# Mutating a minibinder against a peptidase A2 domain-containing protein

The target was a peptidase A2 domain-containing protein, or possibly one domain of it.

Target sequence: MRITGFFDERFEPPAPFIRTVLKSKNLGLSHRLHLHIDTGASVTIIFDKDIELLGINPEKLKKAERNVGGIGGMVNTYVIEDATLLFRTEDRKIHEEKLRLFVGKHDPTKLSPSEIEIIMRMPSLLGRDIIHRFKLVCDKSEDEIYLESTTPP

Starting binder: DLSEEEIDAEFDENSSAERARFESLRELSDEELIQYFRQFGPLSFRLFKSLYRANGGDREKAFEEFESIRRAILGEQ

Modelled complex:
Amino acid sequence: MRITGFFDERFEPPAPFIRTVLKSKNLGLSHRLHLHIDTGASVTIIFDKDIELLGINPEKLKKAERNVGGIGGMVNTYVIEDATLLFRTEDRKIHEEKLRLFVGKHDPTKLSPSEIEIIMRMPSLLGRDIIHRFKLVCDKSEDEIYLESTTPP
Amino acid sequence: DLSEEEIDAEFDENSSAERARFESLRELSDEELIQYFRQFGPLSFRLFKSLYRANGGDREKAFEEFESIRRAILGEQ
Repeated sequence: MRITGFFDERFEPPAPFIRTVLKSKNLGLSHRLHLHIDTGASVTIIFDKDIELLGINPEKLKKAERNVGGIGGMVNTYVIEDATLLFRTEDRKIHEEKLRLFVGKHDPTKLSPSEIEIIMRMPSLLGRDIIHRFKLVCDKSEDEIYLESTTPP
Repeated sequence: DLSEEEIDAEFDENSSAERARFESLRELSDEELIQYFRQFGPLSFRLFKSLYRANGGDREKAFEEFESIRRAILGEQ
């Protein structure tokens, strides 16, 4: 099975993204989400713009043991323990991947207006916790970006 | 759990419901439009208010700039 991404031209050079639906029964959450396919990211994480769009309240989440780097130093990091990412496959089926989804939120009281703009432009990331479950194909010369199923586990 | 139709709608980047909602925002006063962004959180509110002021009260330009920053969320190019 193959899950097709796209190159987002708002980035220079264009950046690879994938469309997904995030679900969590505990949060009553089901919403579309675009993730930057980022092999440099160890974990899949959503940031401020998506936190706010999705209406996630970090106060209802377990704090992660370690924070991650962000604007002005470390960001507060939380975890959605029961997250599922839904992907539409090329043959029009739904593929599910369960994960612990990290949530990286900047403290809004510590941000200048210019920092807010930078942070709100920060894409949420699809990290190696998901990417390594697939064969990743990224070939900008052919305008191809996709995740492909490998051998059964 | 969502039905397959509801899941398909979540993947639709140009849903007519999203467009109709945006068109309904045109009826809001400028203050009501700024307050509308509170529902998304404090950073969204502060960002839109900043863009509104930076554009001299041009709410359409402020909204286009806001959506350009958030395009991946709303699925517009």

All structures and mutational effects described here came from computation, and none was measured in an experiment.

## F11L/G41E

In the starting binder, the first reference, Phe11 lay against the target's strand residues Arg19, Thr20, Val21, Phe87 and Arg88, while Gly41 grazed the target's Glu52. The predicted outcome of F11L/G41E was a loss of affinity. The mutant had no reliable binding geometry, and either mutation could have been responsible.

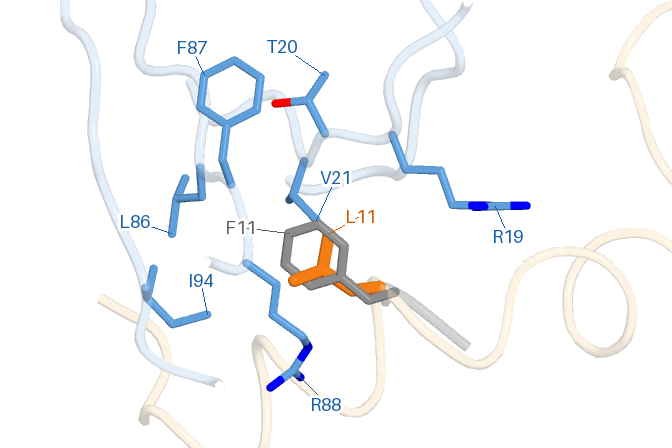
F11L, with the old side chain gray, the new one orange and target residues, including Arg19, Val21 and Phe87, blue. Only one of the repeated predictions is pictured each time, with dashes for its possible hydrogen bonds; the discussion ignores those that don't recur across predictions.

## P42R/R46W

In binder helix 4, Pro42 rested on the target's Pro108, while Arg46 touched the target's Ile116 and hydrogen-bonded to its backbone at Pro108 and Leu111. In the P42R/R46W mutant, modelled binding was weaker than in the reference. No convincing complex emerged, perhaps because proline's rigidity or arginine's hydrogen bonds were missed.

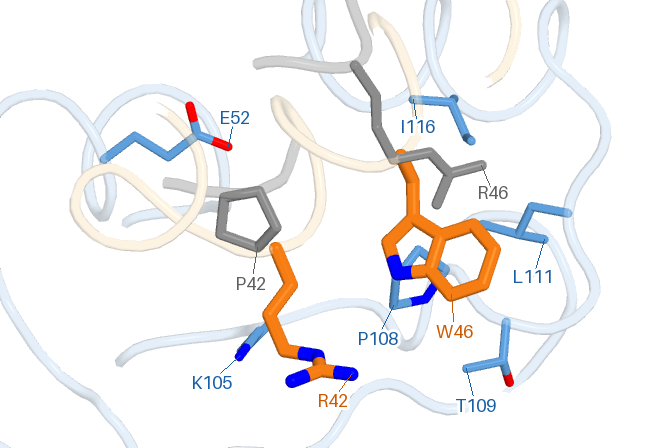
P42R/R46W beside the target's Pro108, Leu111 and Ile116.

## F11V/G75S

This mutant replaced the binder's Phe11, which lay on the target's strands, and Gly75, which had no lasting contact. F11V/G75S was expected to impair engagement. The binder's placement became uncertain, plausibly because valine covers less surface than an aromatic ring, although G75S may have contributed.

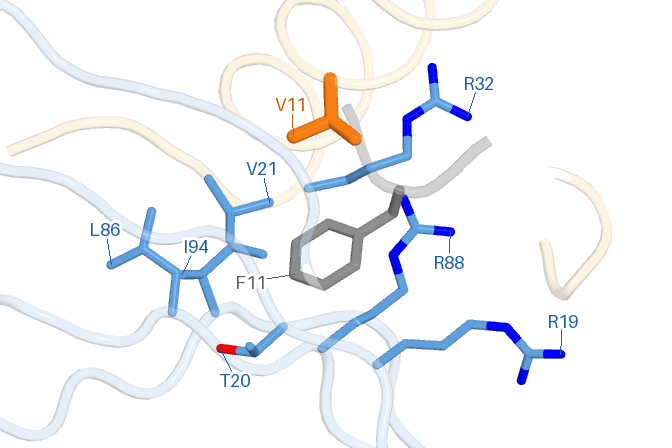
F11V overlaid on the reference pose, near the target's Arg19, Val21 and Arg88.

## Q35K

Gln35, in binder helix 3, had no consistent partner on the target. For Q35K, the prediction was reduced affinity. The complex could not be modelled with confidence, and the contacts offered no explanation.

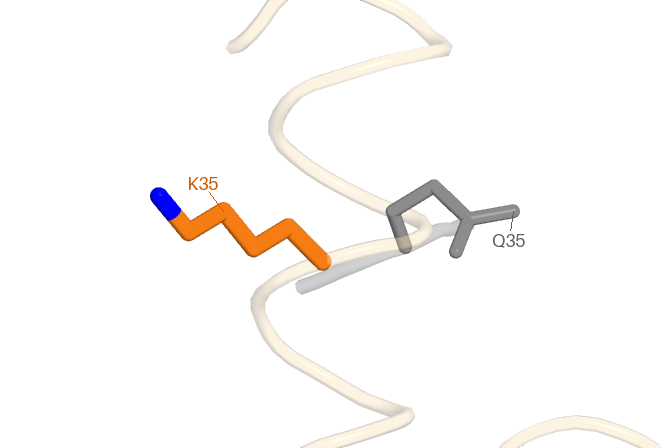
Q35K overlaid on the reference pose, with no target residue close enough to draw.

## I7V/F11D

In binder helix 1, Ile7 touched the target's Leu86 and Ile94, next to the patch under the binder's Phe11. The I7V/F11D mutant was predicted to bind more weakly than the reference. It found no dependable position. Burying aspartate's charge would probably be costly, though its effect could not be separated from that of I7V.

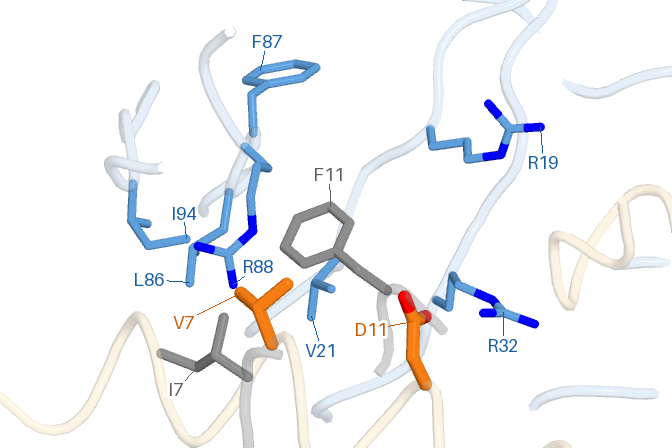
I7V/F11D facing the target's Val21, Leu86, Phe87 and Ile94.

## G41M/A72S

The binder's loop residue Gly41 only brushed the target's Glu52, and Ala72 in helix 5 made a backbone hydrogen bond to the target's His34. G41M/A72S was expected to enhance engagement, and this mutant became the reference.

Met41 packed against Glu52, and the Ser72 backbone bonded to the target's Arg10. The binder also shifted: its Arg21, Phe40 and Leu74 reached the target's Leu53, Asn57 and Lys49, respectively, while its Glu10, Leu43 and Leu47 gave up some contacts. Methionine's added surface may have favored this seating, but neither mutation was tested alone.

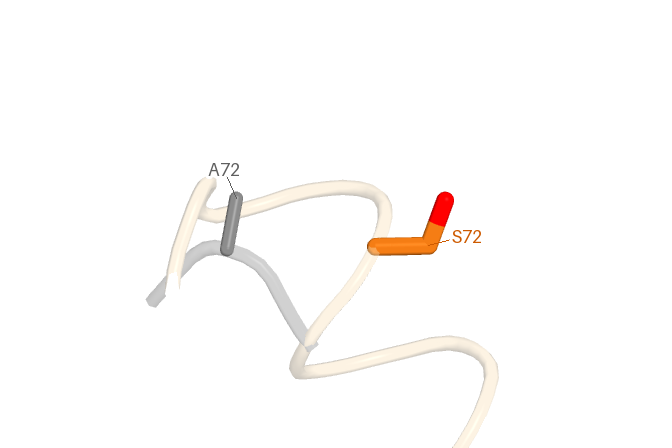
A72S with the old binder overlaid on the new pose and no target residue close enough to draw.

## P42M/R46L

The binder's Pro42 still sat on the target's Pro108, and its Arg46 still held the nearby target backbone. The predicted outcome of P42M/R46L was a large loss of affinity. No trustworthy pose remained. Leucine's side chain cannot donate hydrogen bonds and methionine lacks proline's constraint, so either could have loosened this region.

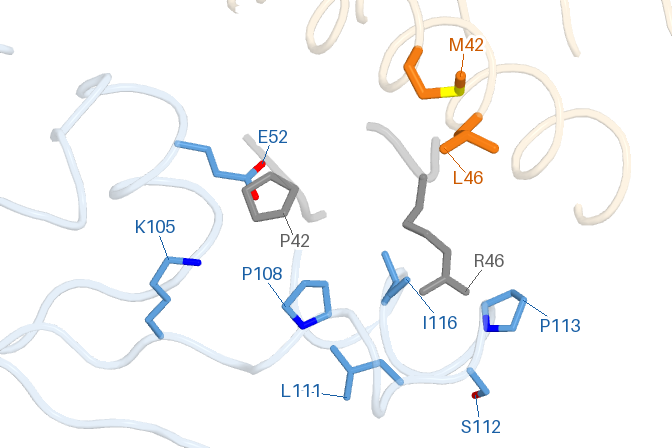
P42M/R46L overlaid on the reference pose, near the target's Pro108, Leu111 and Ile116.

## P42K

Here the binder's Pro42, the partner of the target's Pro108, was replaced alone. In the P42K mutant, computed binding was far weaker than in the reference. The binder could not be placed reliably even with Arg46 intact, suggesting that proline's compact ring or its shaping of the start of helix 4 mattered.

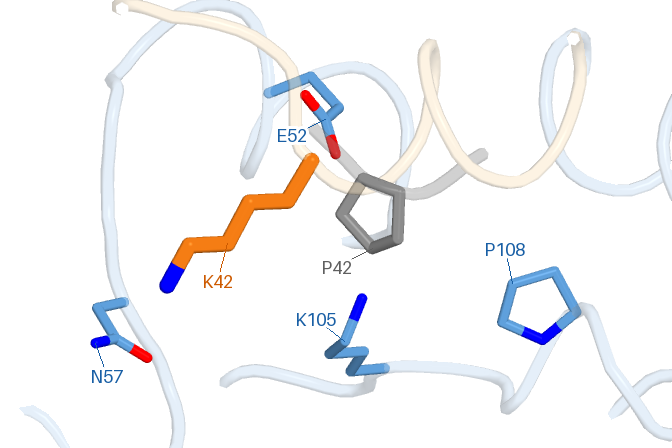
P42K with the target's Glu52, Asn57, Lys105 and Pro108.

## I7M

The binder's Ile7 now leaned on the target's Ile94. With I7M, engagement was expected to stay about the same, and the reference was kept. Met7 touched the target's Arg92, Lys93 and Ile94. A salt bridge formed between binder Glu4 and target Arg92, but another, between binder Glu76 and target Arg32, disappeared, so the changes may have cancelled out.

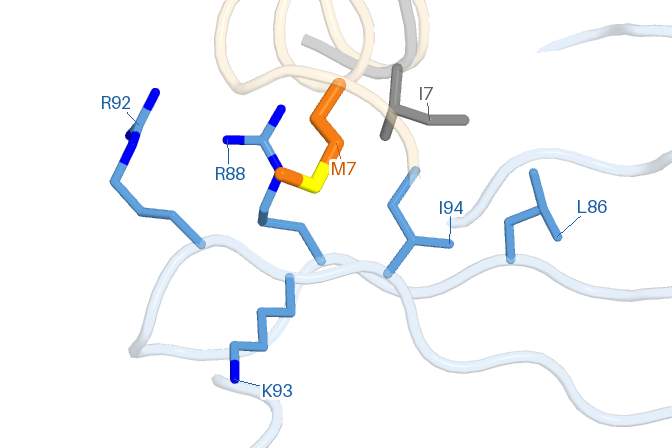
I7M beside the target's Arg92, Lys93 and Ile94.

## E18D/M41G

Glu18, in binder helix 2, formed a salt bridge with the target's Arg32, while the binder's Met41 lay against the target's Glu52. For E18D/M41G, the prediction was lower affinity.

Asp18 kept the bridge, but Gly41 hardly reached Glu52. The binder shifted, and its Arg21, Phe40 and Leu74 lost the contacts gained with G41M/A72S. This made the removal of methionine the likelier cause.

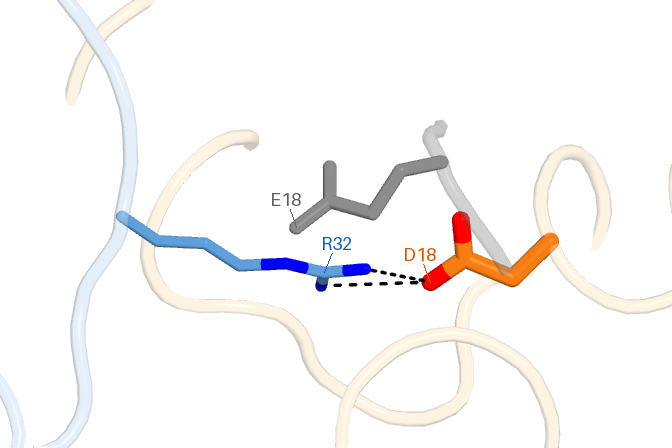
E18D and the target's Arg32, with the old binder overlaid on the new pose.

## F40N

Phe40, in binder helix 3, covered the target's Ile56, Asn57 and Pro58. The F40N mutant was modelled as binding less tightly than the reference. Asn40 found no stable partner, and the binder's Pro42 and Leu74 lost packing while its Leu47 and Ile69 gained some. A small polar amide probably could not replace the ring's broad surface.

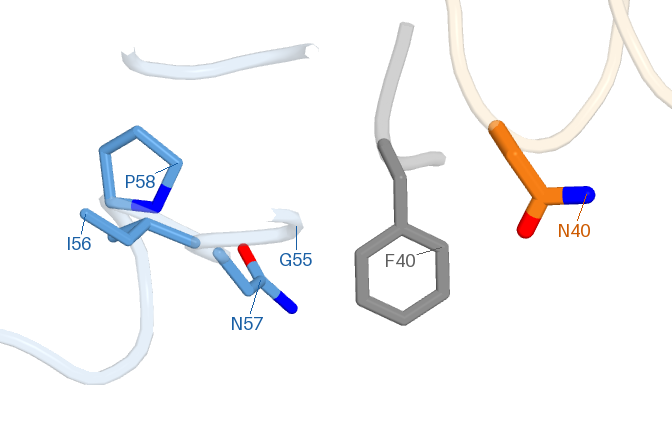
F40N near the target's Gly55, Ile56, Asn57 and Pro58.

## R70W

Arg70, in binder helix 5, touched the target's Leu53. R70W was predicted to improve engagement and was carried forward. Trp70 kept that contact and also reached the target's Lys49 and Met120, while the binder's Leu74 left Lys49. The broad indole ring likely suited these nonpolar surfaces, including lysine's hydrocarbon stem, and removing a positive charge near Lys49 may have helped.

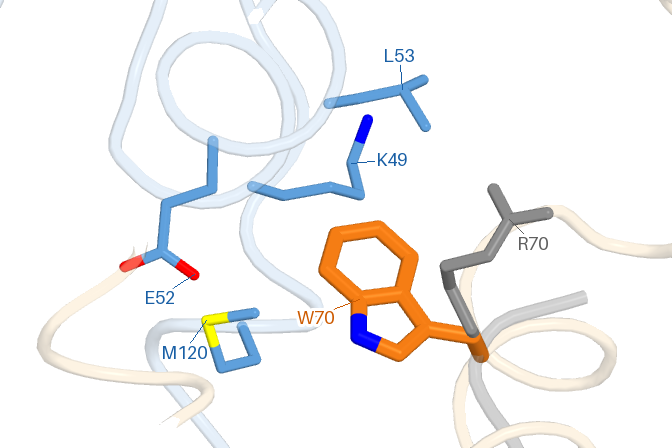
R70W among the target's Lys49, Glu52, Leu53 and Met120.

## I7L/E18D

In the new reference, the binder's Ile7 touched the target's Arg88 and Ile94, and its Glu18 met the target's His31, Arg32 and Leu53. The predicted outcome of I7L/E18D was essentially unchanged affinity, so neither mutation was kept. Leu7 retained Ile94, while Asp18 traded the packing and salt bridge for a hydrogen bond to His31. Both positions seemed to tolerate conservative changes.

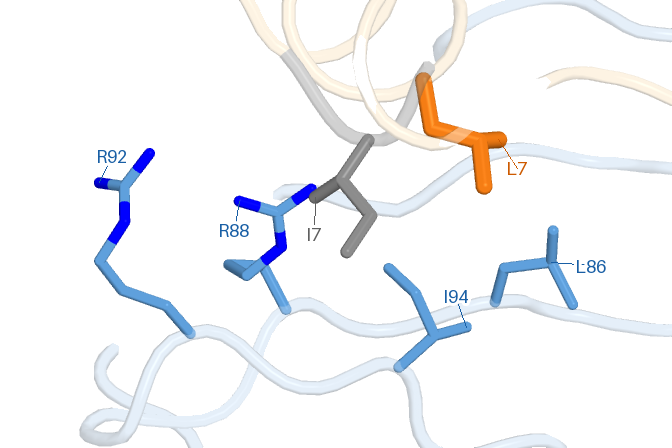
I7L with the target's Leu86, Arg88, Arg92 and Ile94.

## E10Q/Q39E

The binder's Glu10 rested on the target's Val21 and hydrogen-bonded to its Ser30, while Gln39 in helix 3 skimmed the target's Asn57 and Pro58. In the E10Q/Q39E mutant, predicted binding was stronger than in the reference, which it replaced.

Gln10 kept those contacts and added a hydrogen bond to the Ser30 backbone, consistent with an amide's ability to donate as well as accept. Glu39 formed a salt bridge with the target's Lys60. Either gain could have outweighed the separation of binder Ile7 from target Ile94.

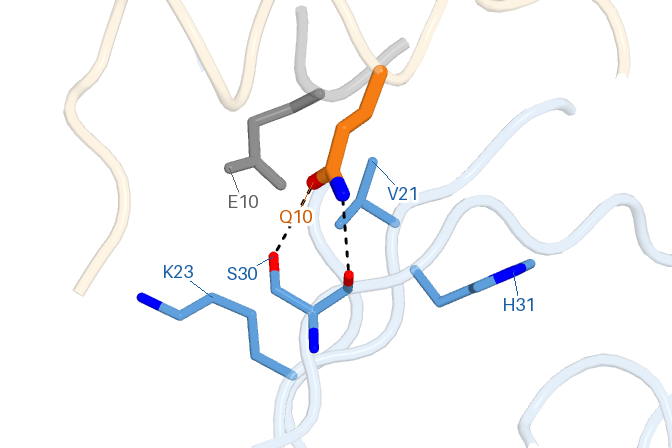
E10Q beside the target's Val21, Lys23, Ser30 and His31.

## N14D/L43Q

The binder's loop residue Asn14 scarcely met the target's Arg32. Leu43, in helix 4, sat among the target's Asp48, Pro108, Leu111, Ile119 and Met120, with its backbone bonded to Glu52. N14D/L43Q was expected to enhance engagement, and both mutations entered the reference.

Asp14 made a backbone hydrogen bond to Arg32. Gln43 preserved most of leucine's contacts while hydrogen-bonding to Asp48 and the target's His106 backbone. The binder's Arg46 and Leu47 gained packing, though its Ile73 lost a backbone bond to the target's Arg10. Glutamine appeared to suit a partly polar pocket, but N14D may have shared the credit.

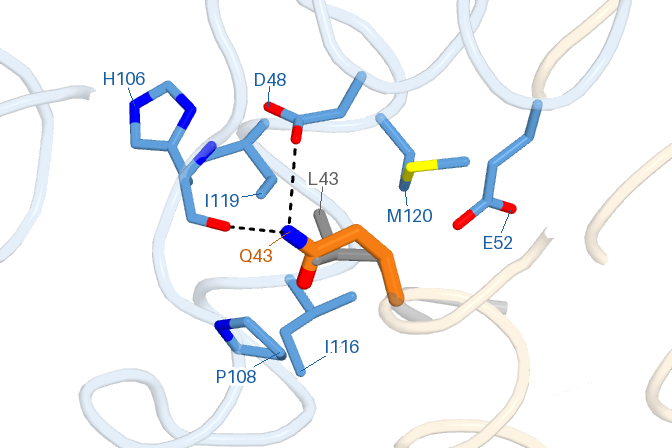
L43Q among the target's Asp48, Glu52, His106, Pro108 and Met120.

## Q43E/R46L

The binder's Gln43 hydrogen-bonded to the target's Asp48 and His106, and its Arg46 to the target backbone at Pro108 and Leu111. For Q43E/R46L, the prediction was a loss of affinity, and the reference stood.

Glu43 put a negative charge beside the target's Asp48 and Glu52. Leu46 still packed but made no hydrogen bonds, and the binder's Glu39 and Leu47 also lost contacts. Repulsion and the missing bonds probably both contributed.

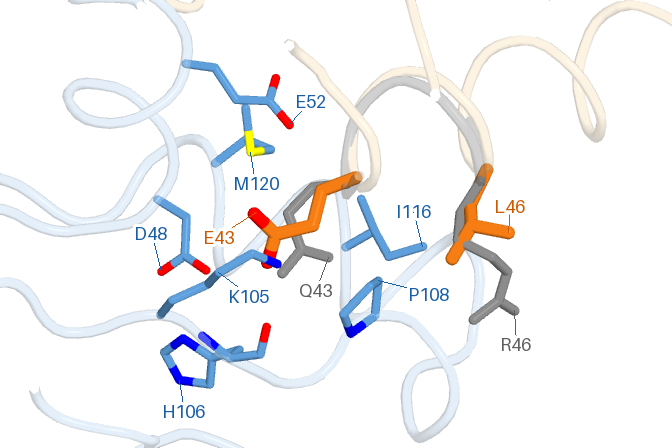
Q43E/R46L near the target's Asp48, Glu52, Pro108 and Ile116.

## The final design and what the predictions favored

The best design carried E10Q/N14D/Q39E/G41M/L43Q/R70W/A72S. It had a confidently modelled interface and was predicted to bind far better than the starting binder.

Final sequence: DLSEEEIDAQFDEDSSAERARFESLRELSDEELIQYFREFMPQSFRLFKSLYRANGGDREKAFEEFESIWRSILGEQ

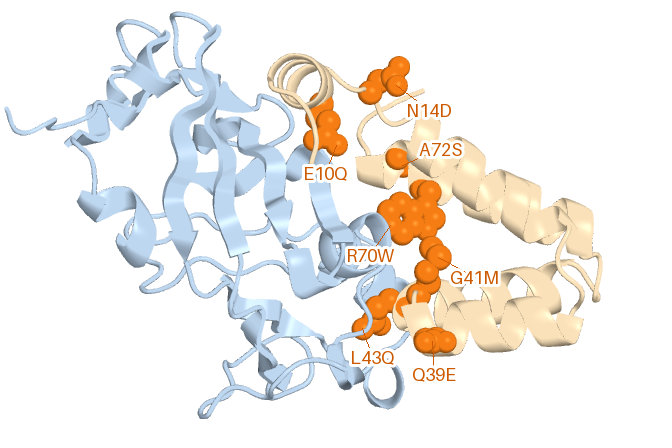
The final complex, with the target pale blue, the binder pale orange and the side chains that differ from the start as orange spheres.

Against the target's strands, the predictions favored an aromatic Phe11 on the binder, supported by a hydrophobic residue at position 7, where isoleucine, leucine and methionine fared alike. Around the target's Asp48, Glu52 and Pro108, they favored a binder with methionine at 41, a rigid proline at 42, a neutral amide at 43 and an arginine at 46 to bond with the target backbone.

Aromatic bulk was preferred at binder position 70, against the target's Lys49, Leu53 and Met120, and at position 40, although Phe40 was not among the final model's contacts. The binder's Gln10, Asp14, Glu39 and Ser72 supplied polar contacts, but like Met41 and Gln43, each arrived as half of a pair.

The predictions argued against lysine at binder positions 35 and 42 and asparagine at 40. On the evidence of paired mutations, they also disfavored shrinking Phe11, replacing Arg46, returning position 41 to glycine, or placing an acid at 43 beside the target's own acidic residues.